Designing a minibinder against dihydroneopterin aldolase

How does a small protein hold a surface where oily side chains lie among polar and charged ones? It has to cover the nonpolar patches while leaving the polar groups either water or a partner. That is the problem posed by this largely helical site on dihydroneopterin aldolase from Azospirillum.

Target sequence: MPDDSQSGYLTIMNVLRPPPASAVMRRYDLVLRDYVGEFRIGVWDHEKTRTQRVRVSLTVTVEVPNRPFVDDLDAVVSYEYLIQGVEAFQQSPHIQLLEVLAEKLLALCLSPPQAVFARVQVEKLEIVPQAAGVGVVLTGARDQSQ

Starting minibinder: NSSGGSDSDERNERLKELILEVIKDFEQIYEKAKKKGDKKNEKFLERVLQNIIMLLKGYDALS

Predicted complex (target, then binder):
């Protein structure tokens, strides 16, 4: 098959050329696990005058060039913005639905352009004494279109 | 149900809108902290806003 020998020649030529730096990507996850804070949340009248304990768990998958990490905070996508955002949301005006809080947290998670997927879990800790928590999980993704 | 291009564009525009809503939420909290004179909280929220706005600028550069 002459196509096989010509294909092998083209493969050799491609090996001699350096690949573009952005051609190979890898992923890692940012994690904020089981952050317990005080949130103004809930639909009931008795919830609208007080905060309650809510557990927040965030996982954010980021996509970066596949090369060794540089030991410099400016060279990575750091988890610090997750901590800051969750802390700031505890100062928000009242939100009625956990789904709305989860959607806001998902938008926060996906705000870095490198973020391609996120999982947000939020749980009220106080409404069902028999349970460790009751709440919602919301996931979302960003397509990496060029 | 995988129409890649238009689905991706619609999803990205919706995500941008949601991020802008989060920025607006943080701006309101920040202005409240300024009016109270809570300098520690004001400085914290200023940094939160600066960080998320910089992230959004990178998002626009990628689109």
């Amino acid at each position: 098959m002459p196509d096989d020998s010509q294909s092998g020649y083209l493969t050799i030529m491609n090996v001699l050329r350096p690949p573009p730096a952005s051609a190979v990507m890898r992923r890692y996850d940012l994690v904020l696990r089981d952050y317990v804070g005080e949130f103004r949340i809930g639909v009931w009248d008795h919830e609208k005058t007080r905060t309650q304990r809510v557990r927040v768990s965030l996982t954010v998958t980021v996509e970066v060039p596949n090369r060794p990490f540089v030991d410099d905070l400016d060279a990575v996508v750091s988890y610090e913005y997750l901590i800051q955002g969750v802390e700031a949301f505890q100062q928000s005006p009242h939100i009625q639905l956990l789904e709305v809080l989860a959607e806001k947290l998902l938008a926060l998670c996906l705000s870095p352009p490198q973020a391609v997927f996120a999982r947000v879990q939020v749980e009220k800790l106080e409404i069902v004494p028999q349970a460790a928590g009751v709440g919602v999980v919301l996931t979302g993704a960003r397509d990496q279109s060029q | 149900n995988s129409s890649g291009g238009s689905d991706s564009d619609e999803r990205n525009e919706r995500l941008k809108e949601l991020i802008l809503e989060v920025i607006k939420d943080f701006e309101q909290i920040y202005e409240k902290a300024k009016k109270k004179g809570d300098k520690k909280n004001e400085k914290f929220l200023e940094r939160v806003l600066q960080n998320i706005i910089m992230l959004l600028k990178g998002y626009d550069a990628l689109s």

The structures are computed, and every effect on binding described here comes from a calculation on the interface rather than an experiment. The binder meets the target with two helices. All mutations are in the binder, and each mutant is made from and compared with the best design so far, called the template.

Q: Binder S8 touches target D143, and binder V48 rests against target Q84. Is a mutant with S to A at position 8 and V to N at position 48 predicted to improve on the template?

A: No, it is a predicted step backward. The mutant cannot be placed reliably on the target, so its contacts are unknown. A polar amide may suit position 48 less than valine does, but either mutation could be responsible.

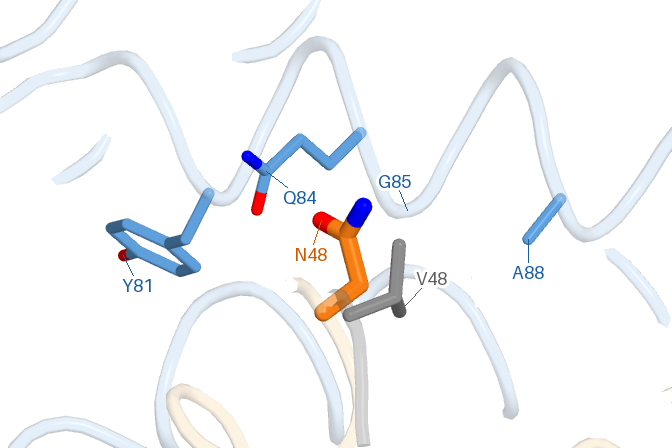
V to N at position 48, overlaid on the template's pose near target Y81, Q84, G85 and A88, with the old side chain gray, the new one orange and target residues blue. Here and below, any dashes link polar atoms that lie close in one sampled model; the discussion ignores those that don't recur across predictions.

Q: Binder E27, in the first helix, has no lasting contact with the target. Is E to I at position 27 a help, a hindrance or neither?

A: A predicted help, and this mutant becomes the template. I27 makes no steady contact either, although binder R11 now lies against target D143. The benefit may be indirect, perhaps through the binder's own packing or charge.

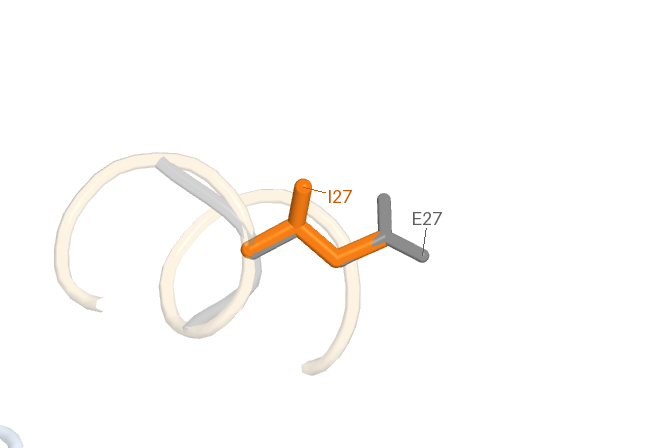
E to I at position 27, with no target residue near enough to draw.

Q: Binder D9 grazes target S145, while binder F44, in the second helix, lies against target Q84 and E87. What do D to N at position 9 and F to A at position 44 do to the interaction?

A: They are predicted to loosen it greatly, so the template stays. Neither new residue keeps a steady contact, and binder N41 loses its hydrogen bond to target Q91. Losing the broad phenyl ring is a plausible cause, though it is not tested alone.

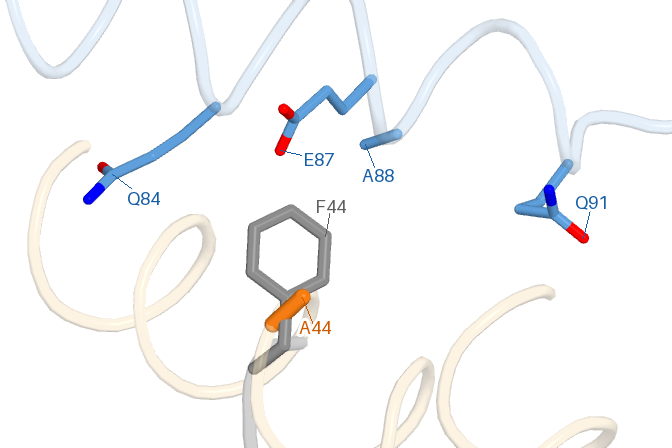
F to A at position 44, beside target Q84, E87, A88 and Q91.

Q: Binder I29 sits against target Q91 and S92, and binder Y59 touches target P113 and R142, hydrogen bonding to the latter. Do I to K at position 29 and Y to F at position 59 improve binding?

A: No, they make predicted binding far worse and are dropped. No dependable arrangement of the complex emerges. The pair puts a charge at a nonpolar contact and removes a hydrogen-bonding hydroxyl, either of which might be costly.

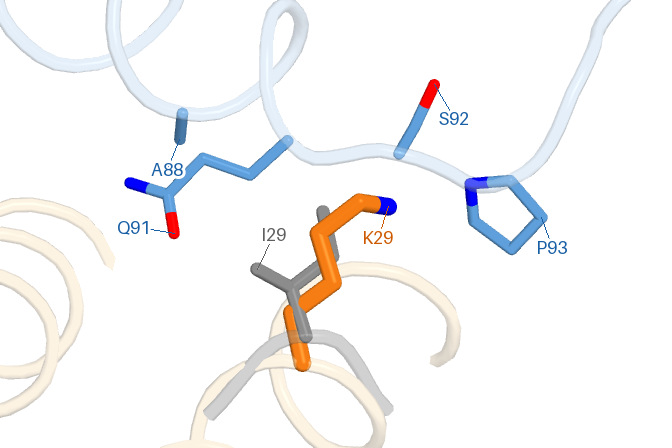
I to K at position 29, overlaid on the template's pose near target A88, Q91, S92 and P93.

Q: Binder D25 forms a salt bridge with target K104, and binder F26 covers target G85, A88 and F89. Is a mutant with D to R at position 25 and F to H at position 26 expected to beat the template?

A: No, it is predicted to be roughly equal and is not kept. The binder shifts: R25 meets target A88, F89 and S92, while H26 touches target Q84 and hydrogen bonds to the backbone of target Y81. Binder R14 gains a salt bridge to target E103, but binder V22 leaves target K104. Gains and losses appear to cancel.

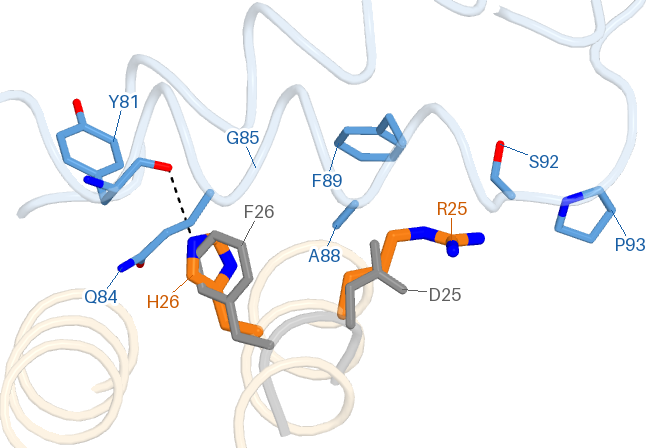
F to H at position 26 and D to R at position 25, with the old binder overlaid on the new pose near target Y81, Q84, A88, F89 and S92.

Q: Binder K32 has no stable target contact, and binder N41 hydrogen bonds to target Q91. What is the verdict on K to E at position 32 with N to S at position 41?

A: A help in the prediction, and both mutations enter the template. The shorter S41 keeps the bond to target Q91, and E32 remains out of contact. Some contacts disappear, including the hydrogen bond from binder Y59 to target R142, so the interface does not explain the gain.

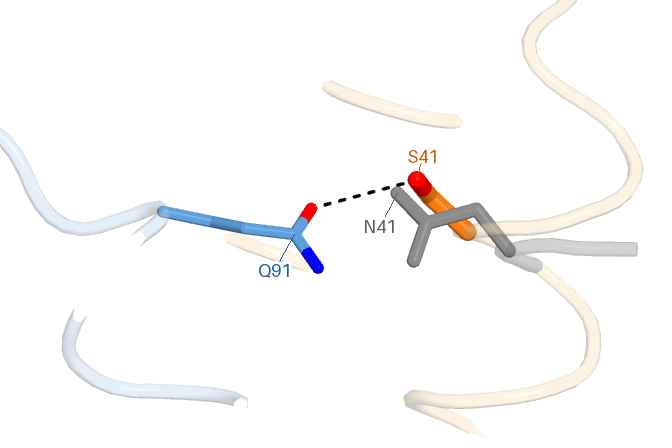
N to S at position 41, beside target Q91.

Q: Binder I19, in the first helix, nestles against target A107 and S111. What does I to F at position 19 do to the interaction?

A: It loosens the modelled interaction sharply, and the template stands. The ring keeps both partners and reaches target L108, but the binder shifts. Binder F26 loses target L108, binder L15 loses target R142, and binder I52 loses target S111. In this mutant, the rearrangement may cost more than the ring adds.

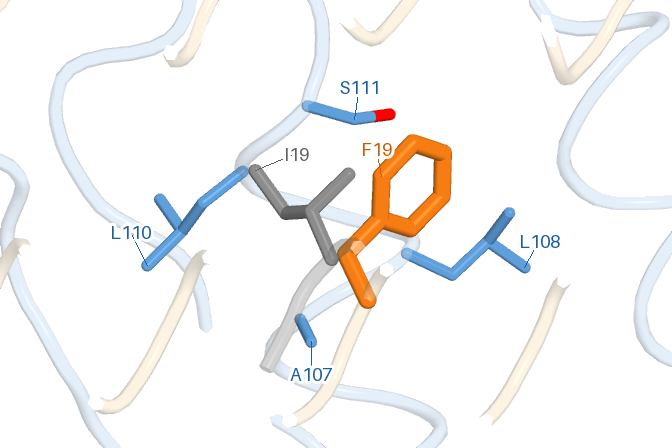
I to F at position 19, among target A107, L108, L110 and S111.

Q: Binder I29 leans on target Q91 and S92. Does V in its place, I to V at position 29, improve binding?

A: No, predicted binding is far worse, so isoleucine stays. Valine touches the same residues, yet binder L15 parts from target R142 and binder F26 from target L108. Valine is only one carbon smaller, which suggests that isoleucine's extra reach helps seat the first helix.

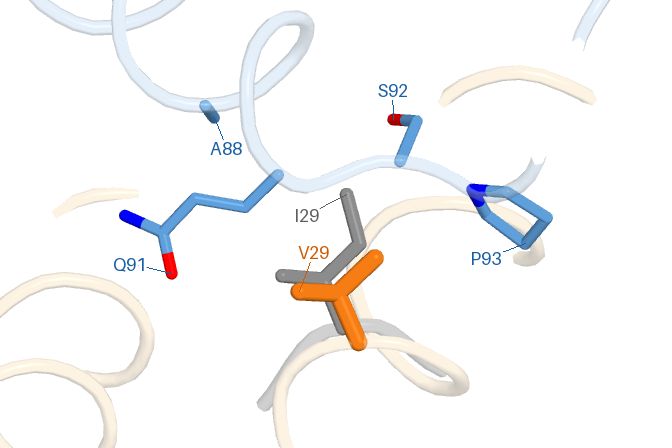
I to V at position 29, near target A88, Q91, S92 and P93.

Q: Binder N51 hydrogen bonds to target Q84, and binder Y59 rests on target P113. Is a mutant with N to L at position 51 and Y to V at position 59 predicted to be an improvement?

A: No, it is a large predicted step backward and is set aside. L51 touches target E80 and Y81, V59 has no steady partner, and binder I52 loses target S111. Leucine's side chain cannot hydrogen bond and valine has less reach than tyrosine, so either could contribute.

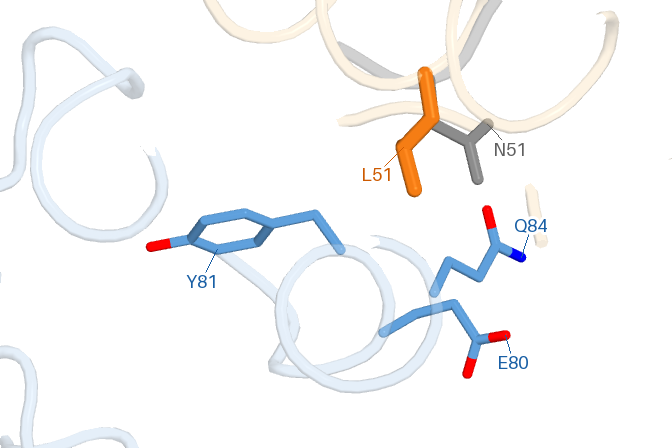
N to L at position 51, near target E80, Y81 and Q84.

Q: Binder R47 only brushes target Q84. Is R to K at position 47 a help, a hindrance or neither?

A: Neither, really, by the calculation, and arginine stays. Lysine brushes the same residue. At target D143, binder R11 gains a contact while binder S8 loses a hydrogen bond. Keeping the positive charge at a marginal contact probably changes little.

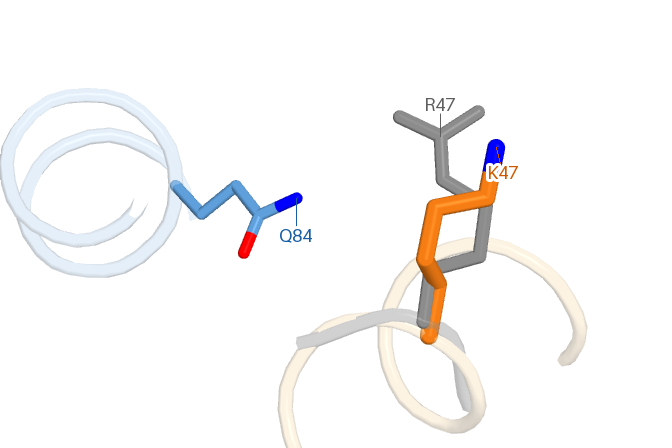
R to K at position 47, beside target Q84.

Q: Binder S8 touches and hydrogen bonds to target D143, and binder L15 lies against target L110 and R142. What do S to K at position 8 and L to W at position 15 do to the interaction?

A: They are predicted to loosen it greatly, and neither is kept. K8 touches target D143 without the hydrogen bond. W15 spreads over target L106, L110 and G140 and bonds to the backbone of target A141. Wider contact need not mean a better fit: the lost serine bond or tryptophan's bulk may outweigh it.

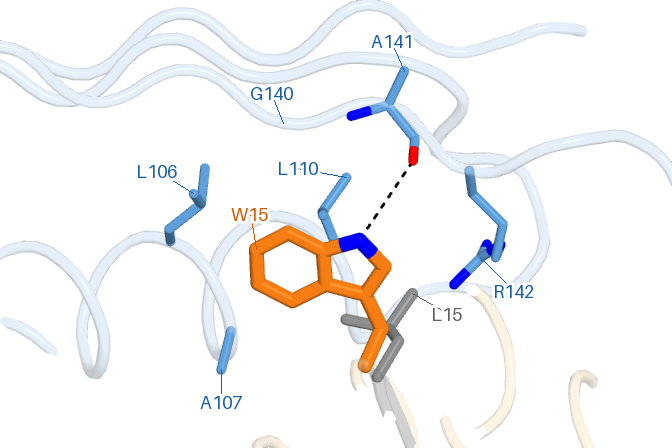
L to W at position 15, among target L106, L110, G140, A141 and R142.

Q: Binder S41 hydrogen bonds to target Q91, and binder Y59 contacts target P113. Do S to T at position 41 and Y to V at position 59 improve binding?

A: No, the computed effect is roughly neutral, leaving the template unchanged. T41 just skims target Q91, and V59 meets target Q114. Since V59 is tolerated here, the earlier loss more likely comes from leucine at position 51, though that remains an inference.

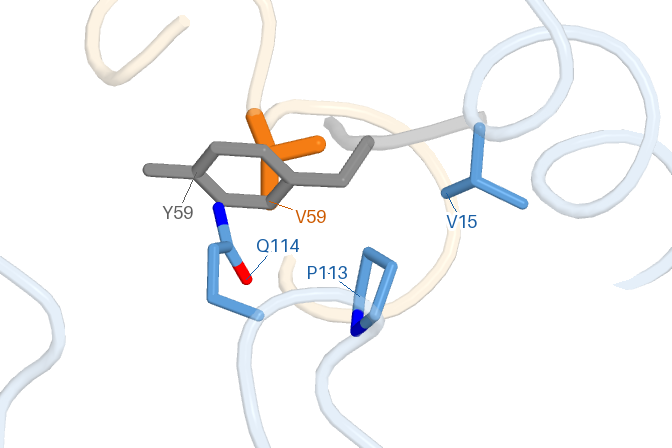
Y to V at position 59, with the old binder overlaid on the new pose near target V15, P113 and Q114.

Q: Binder I19 contacts target A107 and S111, while binder D38, in a loop, has no steady target partner. Is a mutant with I to F at position 19 and D to K at position 38 predicted to improve on the template?

A: Yes, it is a predicted improvement and becomes the template. The binder shifts, and F19 meets target A107, L110 and S111. Binder Q28, F44 and R47 gain contacts with target P93, Q91 and Q84 respectively, while binder S8 and N12 lose hydrogen bonds to target D143. Only K38 separates this mutant from the earlier one with F19, yet it makes no steady contact. The charge reversal may act indirectly, favoring a placement that accommodates the ring.

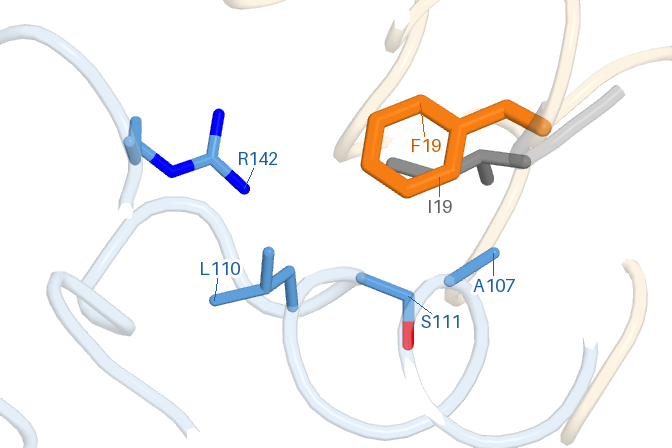
I to F at position 19, near target A107, L110, S111 and R142.

Q: Binder S2 has no lasting target contact, and binder R47 now touches target Q84 and forms a salt bridge with target E87. What is the verdict on S to L at position 2 with R to Y at position 47?

A: Neither help nor hindrance is predicted, so the template holds. L2 finds no partner, and Y47 keeps target Q84 without the salt bridge. Binder S8 regains its bond to target D143, which may compensate.

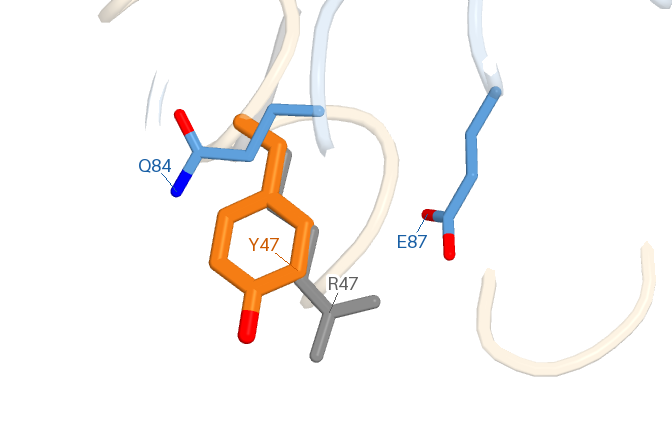
R to Y at position 47, beside target Q84 and E87.

Q: Binder K57, late in the second helix, lies against target P113. What does K to Y at position 57 do to the interaction?

A: It greatly loosens the computed interaction, so lysine stays. With no trustworthy placement of the mutant, contacts cannot explain why. A rigid ring may fit less well than a flexible chain, or the charge may matter.

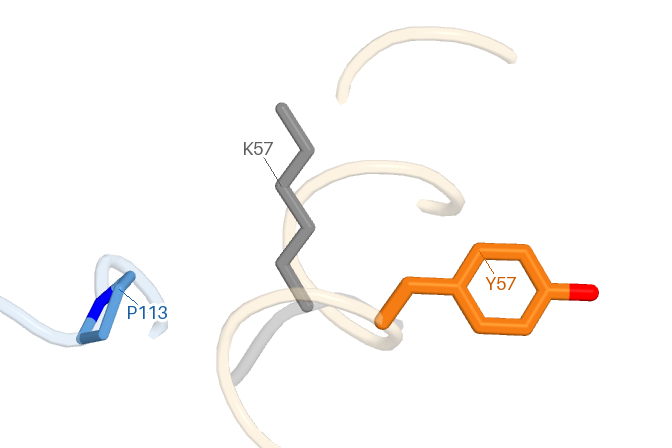
K to Y at position 57, beside target P113.

Q: Neither binder I27 nor binder L45 touches the target consistently. Do I to Q at position 27 and L to A at position 45 improve binding?

A: No, they are predicted to be roughly neutral and are not kept. Both new residues stay out of contact. Binder F26 trades target L108 for G85, and binder Q28 leaves target P93. The earlier gain at position 27 may therefore owe more to removing glutamate than to adding isoleucine.

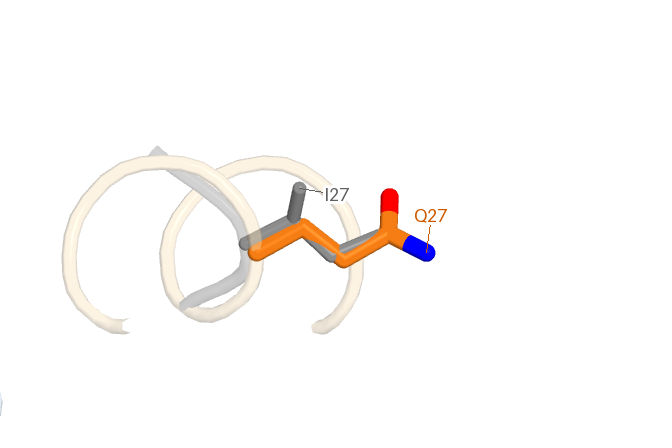
I to Q at position 27, with no target residue close enough to show.

The best design carries I to F at position 19, E to I at position 27, K to E at position 32, D to K at position 38 and N to S at position 41. Its predicted binding is far better than that of the start, and its interface is modelled with confidence.

Final sequence: NSSGGSDSDERNERLKELFLEVIKDFIQIYEEAKKKGKKKSEKFLERVLQNIIMLLKGYDALS

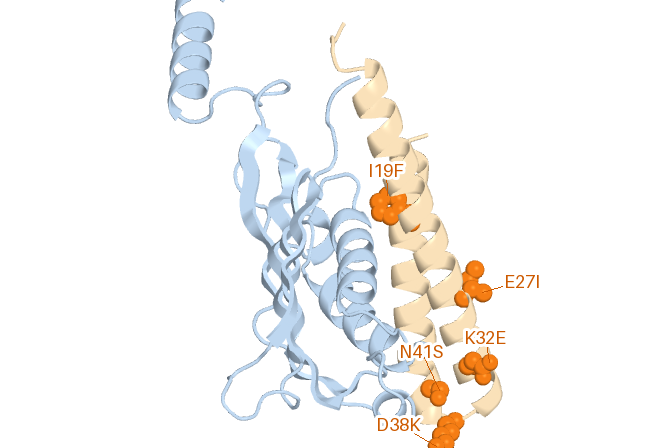
The whole final complex, with the target pale blue, the binder pale orange and side chains that differ from the start as orange spheres.

The predictions favor a nonpolar stripe along the binder's first helix. L15, F19, V22 and F26 cover target F89, A107, L108 and L110, and position 29 prefers isoleucine against target Q91 and S92. Phenylalanine at position 19 is favored only alongside K38. Charged residues flank the stripe, with binder R11, R14 and D25 pairing with target D143, E103 and K104 respectively.

On the second helix, the predictions favor lysine at position 57 beside target P113. Paired mutations also point, less firmly, to an aromatic ring at position 44 and a hydrogen-bonding amide at position 51, while positions 47 and 59 appear more tolerant. The predictions argue against shortening I29 or putting tyrosine at position 57 and, more tentatively, against lysine at 29, asparagine at 48, or lysine at 8 together with tryptophan at 15.